# Nanobody mutations against a Streptosporangiaceae antibiotic biosynthesis monooxygenase

Target monooxygenase: MTVRVLLRYRGSEDEIGAAFHTISRKLQGTPGLLGSELWRDIGDSRAFVVSSEWTSREAFDTWERGPDHKATTQPLRPYHDSAGGRAFELVEVVAAYR

Starting nanobody, numbered sequentially along the chain: QVQLQESGGGLVQAGGSLRLSCAASGSITVIAAAGWYRQAPGKEREFVAGINYFNGTDYADSVKGRFTISRDNAKNTVYLQMNSLKPEDTAVYYCAVTDFFITGVGRDIEGELDYWGQGTQVTVSS

Backbone model:
Amino acid sequence: MTVRVLLRYRGSEDEIGAAFHTISRKLQGTPGLLGSELWRDIGDSRAFVVSSEWTSREAFDTWERGPDHKATTQPLRPYHDSAGGRAFELVEVVAAYR
Amino acid sequence: QVQLQESGGGLVQAGGSLRLSCAASGSITVIAAAGWYRQAPGKEREFVAGINYFNGTDYADSVKGRFTISRDNAKNTVYLQMNSLKPEDTAVYYCAVTDFFITGVGRDIEGELDYWGQGTQVTVSS
């Protein structure tokens, strides 16, 4: 089953956007990565979500435990938003329509 | 800056118990993942126990069934309950944490743990 990983960030759109693009260029070609998006909260212009989609939990786990994970994600780490209970979500896609 | 305050170490007889605490303060507002590591004189530092944001845990084989890692998010504190202590458990114990969310546990993610305590001595006499 495909999975989605959601991470929340807070800060300037320009800085978070630049960091997201830097990370996304490094992630091109990552086995099992289907795509990533940067979402801005409509009700709070300083609140963002990075959403990535993976072919499987195993593909995500393999990348997360890989030697480059910390360096690759570093540009966004200063902006992580640890407030509240949903700072990091990992979910399986159990149904979808397109 | 982040500060880690370790406590609960000391001298104990074999078969005894200790509870280590590691309280995080400063700019860290959540412990997303944590681990306990130990180093005996003349040996390399080794993984003891780890816990992730979802309370998934992992343990070194040598401590499994005897040690329990846990945390209290309201106090920003990680604990290591050590039961049935043996002389070979004698070491300096280090707490390590990160506020970046990851799903791995301490064995695979040591490099992800940004903040390390000063260490607390545990001595188990025979």

Structures and outcomes here were computed rather than measured, with each effect judged by comparing predicted interfaces.

## Round 1: N55G

N55G, in CDR2, gave a better predicted binder than the starting nanobody and became the working design. Neither asparagine nor glycine touched the target consistently. Elsewhere, packing against target H80 passed from binder D99 to F100. Glycine may have let the loop settle differently, but the contacts did not explain the gain.

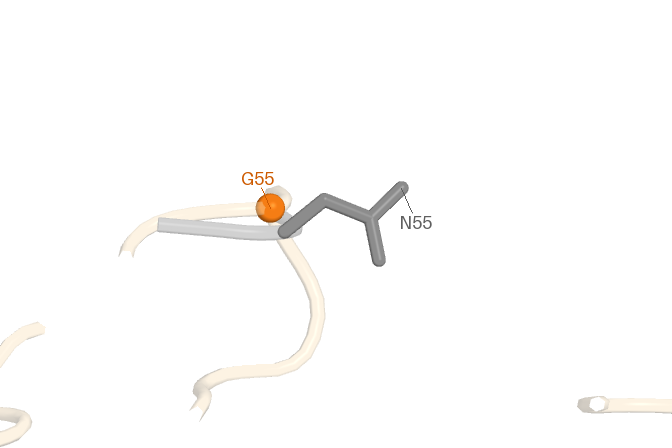
Binder N55G, with the old side chain gray and the new one orange; target residues are blue in the close-ups, though none is near enough to appear here. The close-ups each come from a single predicted structure, whose polar contacts are dashed; a bond that most other predictions lack is treated as absent in the text.

## Round 2: F101N and G111E

The calculation disfavored F101N with G111E, both in CDR3. Binder F101 had packed against target S82, A87 and F88. Asparagine kept only F88 of these and added a hydrogen bond to target H80. Binder E111 hydrogen-bonded to target K70 through its backbone, where glycine had only grazed it. Lost nonpolar surface at 101 was a plausible cost, though the two effects could not be separated.

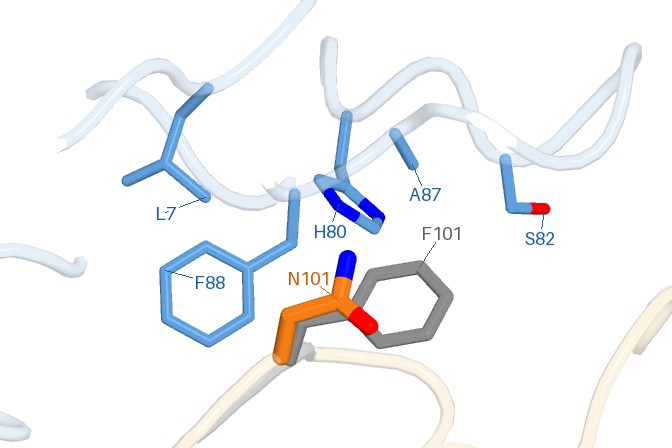
Binder F101N beside target L7, H80, S82, A87 and F88.

## Round 3: F101I and E112S

F101I with E112S underperformed badly in silico, and the nanobody could no longer be placed reliably on the target. The pair removed the aromatic ring at binder 101 and the carboxylate of E112, which had hydrogen-bonded to target H69 and the K70 backbone and formed a salt bridge with R77. Serine is too short and lacks the charge to do the same, but either loss could have been responsible.

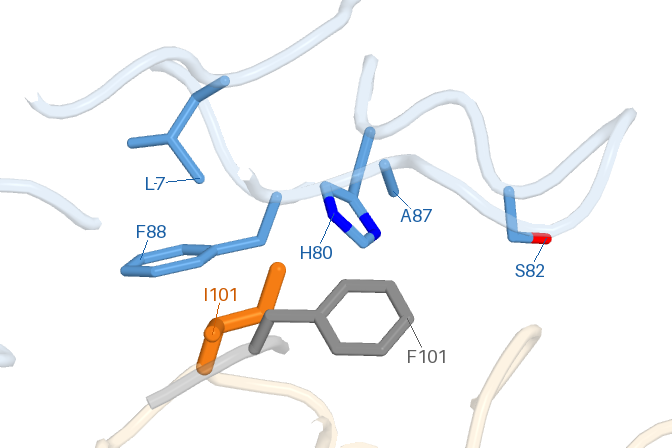
Binder F101I among target L7, H80, S82, A87 and F88.

## Round 4: F101L

F101L alone made a far poorer predicted binder, again without a dependable bound arrangement. Leucine is hydrophobic, but smaller than phenylalanine and not flat. The result suggested that the site around target A87 and F88 needed the size or shape of the ring, and that hydrophobicity was not enough.

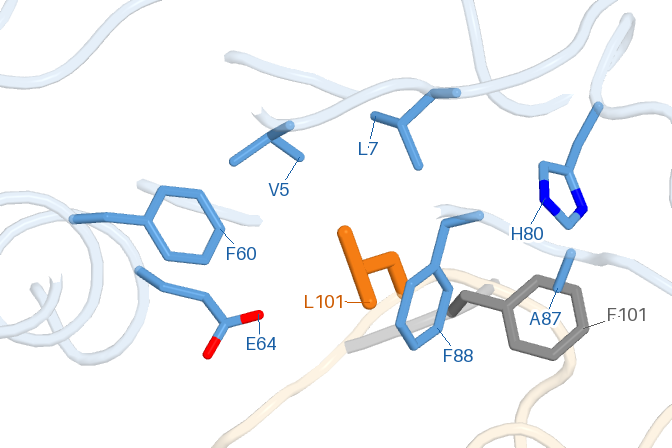
Binder F101L with target V5, L7, F60, E64, H80, A87 and F88.

## Round 5: F54H and F100D

Combining F54H in CDR2 with F100D in CDR3 was disfavored by the calculation. Binder H54 still packed on target F88 and added a hydrogen bond to its backbone. Binder F100 had lain against target T73, R77 and H80; aspartate kept R77, hydrogen-bonded to H69 and formed a salt bridge with K70. However, binder G104 lost its backbone hydrogen bond to target E64, and F101 came away from target S82. The new polar contacts apparently did not offset the wider rearrangement.

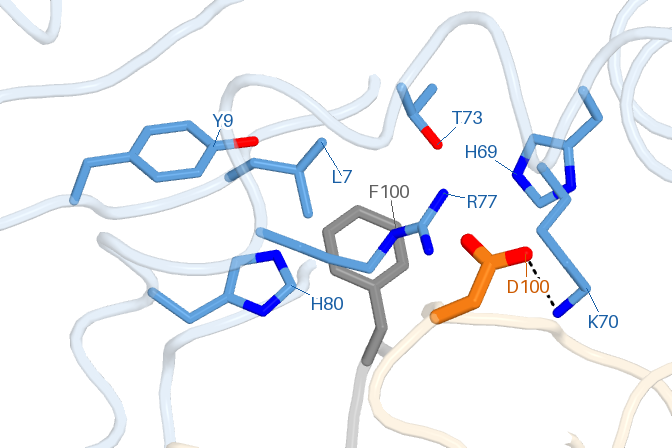
Binder F100D near target L7, Y9, H69, K70, T73, R77 and H80.

## Round 6: F100W

With F100W, the nanobody underperformed the working design in silico. Tryptophan kept target T73 and R77 and reached K70 and Q74, but left H80. Binder G104 again lost its bond to target E64, while binder F101 and D108 lost packing on target S82 and R65, respectively. The larger ring may have displaced the rest of CDR3.

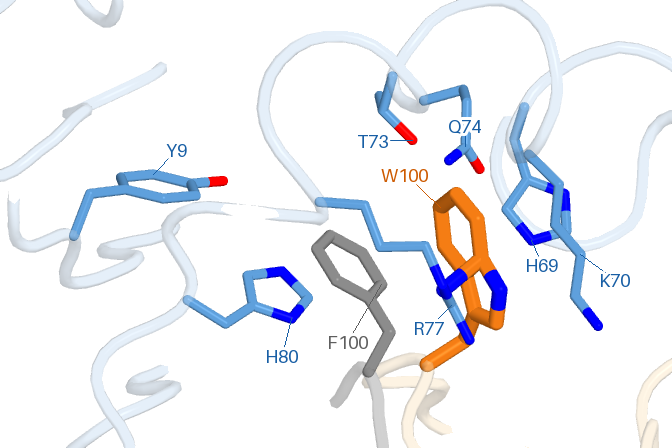
Binder F100W alongside target Y9, H69, K70, T73, Q74, R77 and H80.

## Round 7: F100L and G104P

F100L together with G104P yielded a poorer predicted binder. Leucine moved to target H69 and K70, away from the residues phenylalanine had covered. Binder P104 packed on target R65, but the backbone hydrogen bond to E64 disappeared, consistent with proline having no amide hydrogen. Binder E112 also lost its hydrogen bond to target H69. Neither mutation could be singled out as the cause.

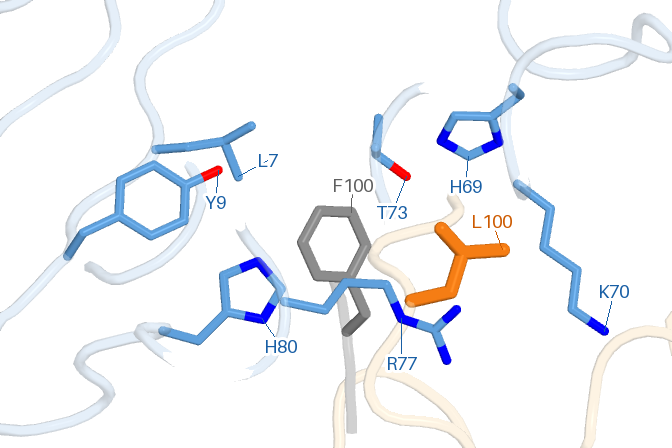
Binder F100L with target L7, Y9, H69, K70, T73, R77 and H80.

## Round 8: I102V and T103R

The CDR3 pair I102V and T103R was strongly disfavored by the calculation, leaving the binding position uncertain. Binder I102 had packed on target E64. Binder T103 had hydrogen-bonded to E64 through both backbone and side chain while also touching target F88. Arginine complements glutamate in charge, but it may have been too long for this close fit. Valine's shorter reach could also have contributed.

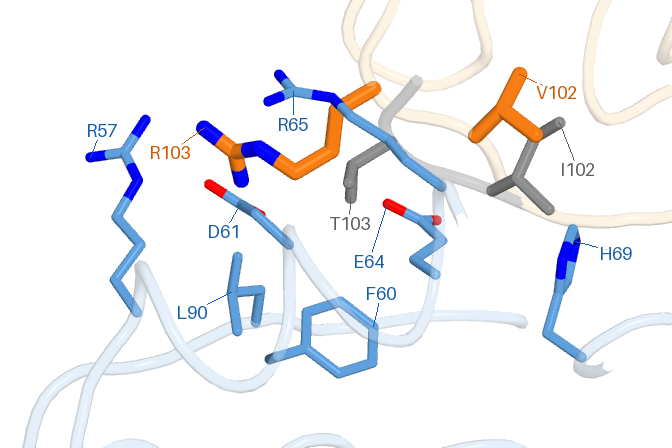
Binder I102V and T103R near target R57, F60, D61, E64, R65, H69 and L90.

## Round 9: F100Q and G111D

A poorer predicted binder resulted from F100Q with G111D. Glutamine retained only the packing on target R77. Binder D111 hydrogen-bonded to target K70 through its backbone, with no salt bridge. Binder F101 shifted from target S82 and A87 toward V5, and binder T103 left target F88, so the pair may have unseated the neighboring ring.

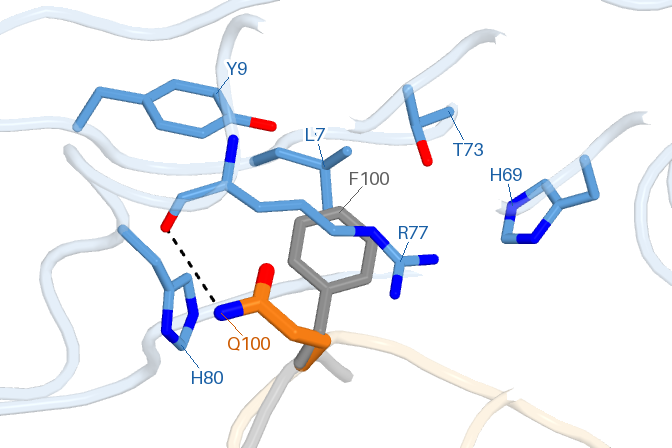
Binder F100Q beside target L7, Y9, H69, T73, R77 and H80.

## Round 10: T29N

T29N, in CDR1, left the predicted binding about unchanged and was not kept. Threonine had hydrogen-bonded to target S82, whereas asparagine only brushed it. That bond seemed to contribute little.

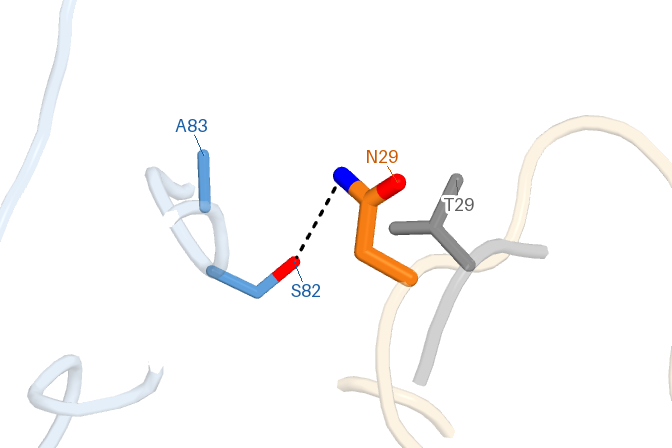
Binder T29N next to target S82 and A83.

## Round 11: F54L and G104Y

F54L with G104Y outperformed the working design in silico, and both were carried forward. Leucine kept the packing on target F88 and extended it to L90, a nonpolar neighbor on the strand. Binder Y104 traded glycine's backbone hydrogen bond for packing on target E64 and R65, whose long side chains offer carbon surface to a ring. Binder Y53 also gained a hydrogen bond to the target G85 backbone, though it had done so in some disfavored variants too. Broader packing was a likely benefit, but this round could not divide the credit.

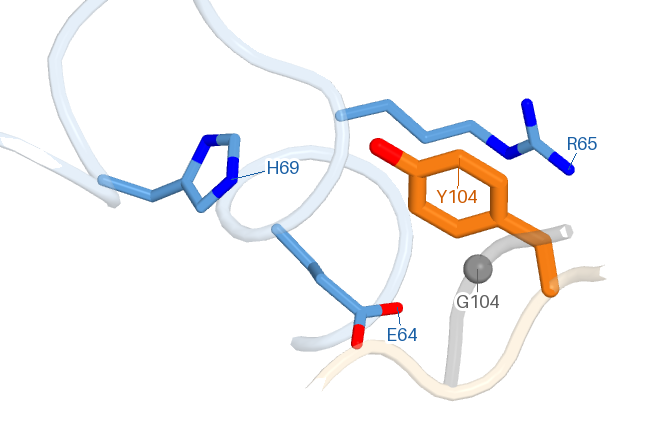
Binder G104Y with target E64, R65 and H69.

## Round 12: L54F and D99E

The calculation disfavored the reversion L54F paired with D99E in CDR3. Phenylalanine touched target F88 but no longer L90. Binder D99 had by now formed a salt bridge with target R77; glutamate lost it and made only marginal contact with target H80. The longer side chain may have misplaced the charge, although the lost L90 packing could equally have mattered.

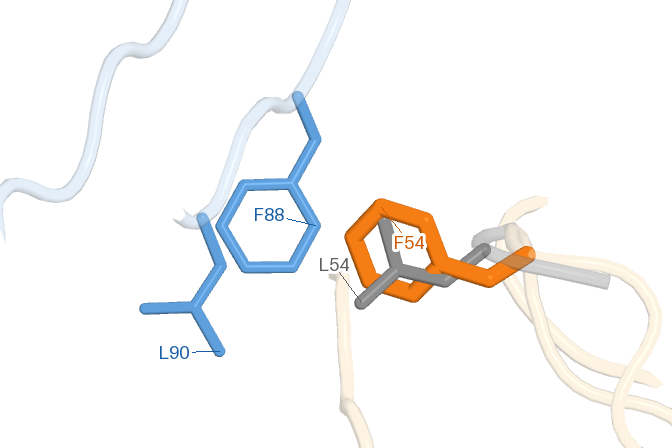
Binder L54F beside target F88 and L90.

## Round 13: F101Q and I102T

F101Q with I102T produced a much poorer predicted binder, for which no trustworthy complex emerged. In the working design, binder F101 sat among target L7, H80, A87 and F88, while I102 scarcely reached target E64 and H69. Putting a polar amide in the largely nonpolar site at 101 was therefore the likelier problem, though it was not tested alone.

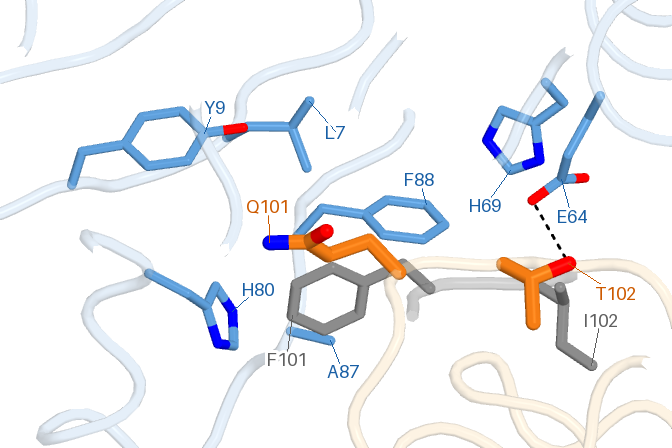
Binder F101Q and I102T near target L7, Y9, E64, H69, H80, A87 and F88.

## Round 14: T29L

T29L performed about the same as the working design in silico and was set aside. Leucine preserved the backbone hydrogen bond that binder 29 now made to target S82, and added packing on target P78. Binder E112 lost its backbone bond to target K70, so gains and losses may have cancelled.

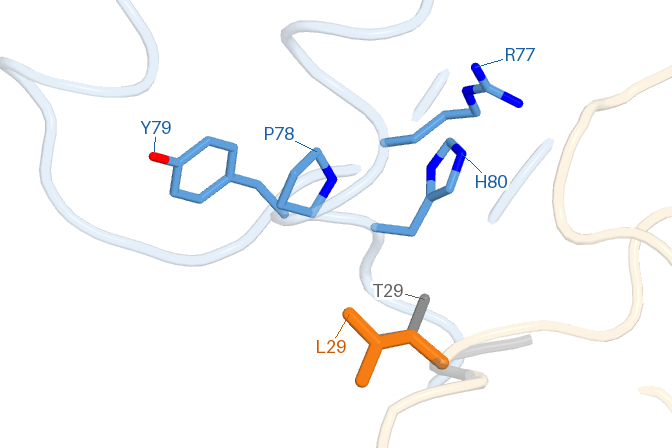
Binder T29L by target R77, P78, Y79 and H80.

## Round 15: F101S

On its own, F101S was heavily disfavored by the calculation. Serine hydrogen-bonded to target H80 and still touched F88, but no longer packed on L7 or A87. Binder T29, V30 and Y53 lost contacts with target S82, H80 and R86, respectively. The ring appeared both to fill its own site and to help hold the other loops in place.

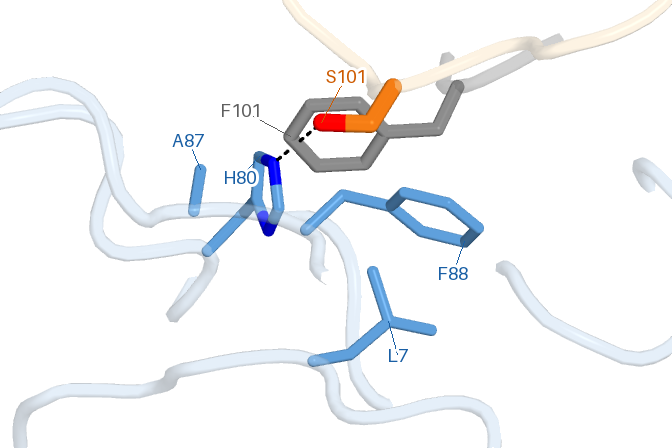
Binder F101S among target L7, H80, A87 and F88.

## Round 16: F100N

F100N made a better predicted binder and joined the working design. Phenylalanine had been packing on target H69, K70 and R77. Asparagine kept the latter two and hydrogen-bonded to R77, while binder D99 lost its salt bridge to that arginine. A compact amide may have suited this charged surface. Polarity alone did not explain the gain, since aspartate and glutamine had been disfavored here, albeit with other mutations and in an earlier design.

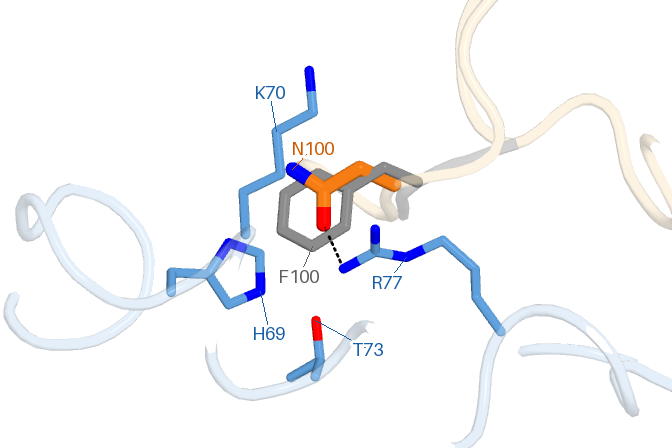
Binder F100N with target H69, K70, T73 and R77.

## Round 17: T29N and D108E

T29N with D108E, in CDR3, was favored by the calculation, and both were kept. Binder N29 retained threonine's contacts with target H80 and S82 and added hydrogen bonds to the backbones of R77, P78 and H80, where a helix gives way to a loop. Binder D108 had no longer been making stable contact, whereas the longer glutamate formed a salt bridge with target R65. T29N had been neutral in round 10, so the gain could have come from D108E, from the changed surroundings of position 29, or from both.

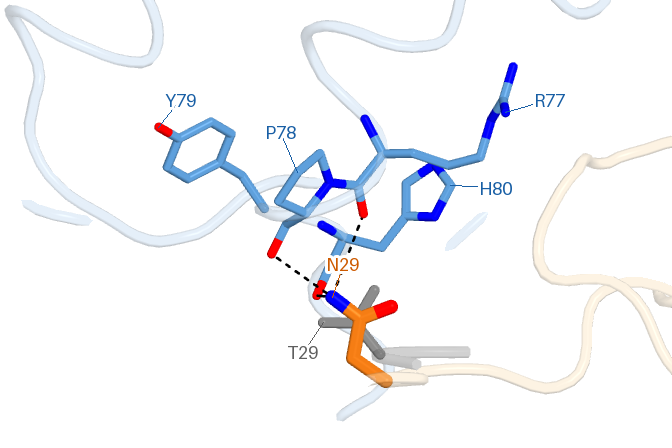
Binder T29N against target R77, P78, Y79 and H80.

## The resulting design

The best design carried T29N, F54L, N55G, F100N, G104Y and D108E. It was a far better predicted binder than the starting nanobody, and its interface was modelled with confidence.

Final nanobody: QVQLQESGGGLVQAGGSLRLSCAASGSINVIAAAGWYRQAPGKEREFVAGINYLGGTDYADSVKGRFTISRDNAKNTVYLQMNSLKPEDTAVYYCAVTDNFITYVGREIEGELDYWGQGTQVTVSS

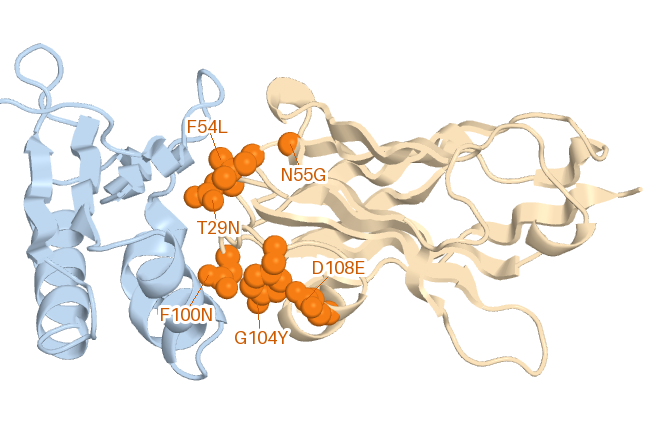
The whole final complex, with the target pale blue, the binder pale orange and the side chains that differ from the start as orange spheres.

## What the target wants from a binder

The predictions most clearly favored phenylalanine at binder 101, set among target L7, H80, A87 and F88. Every variant that replaced it, whether with an aliphatic or a polar residue, did worse. Around that ring, the best model placed leucine at binder 54 on target F88 and L90, and binder Y53 along the target backbone from G85 to A87.

On the helical side, the predictions favored keeping the small hydroxyl side chain of binder T103 against target E64, with tyrosine at 104 over E64 and R65. Acidic residues at binder 108 and 114 paired with target R65 and K70. Asparagine was preferred at binder 100, beside target K70 and R77, and asparagine at 29 could bond to the target backbone near H80. Glycine was favored at binder 55 without any steady contact. The support for positions 29, 54, 104 and 108 came from paired mutations.

The calculations argued against removing the ring at 101 or enlarging 100 to tryptophan and, less directly, against disturbing T103 or E112. New hydrogen bonds or salt bridges were not enough in variants that also lost packing around binder 101.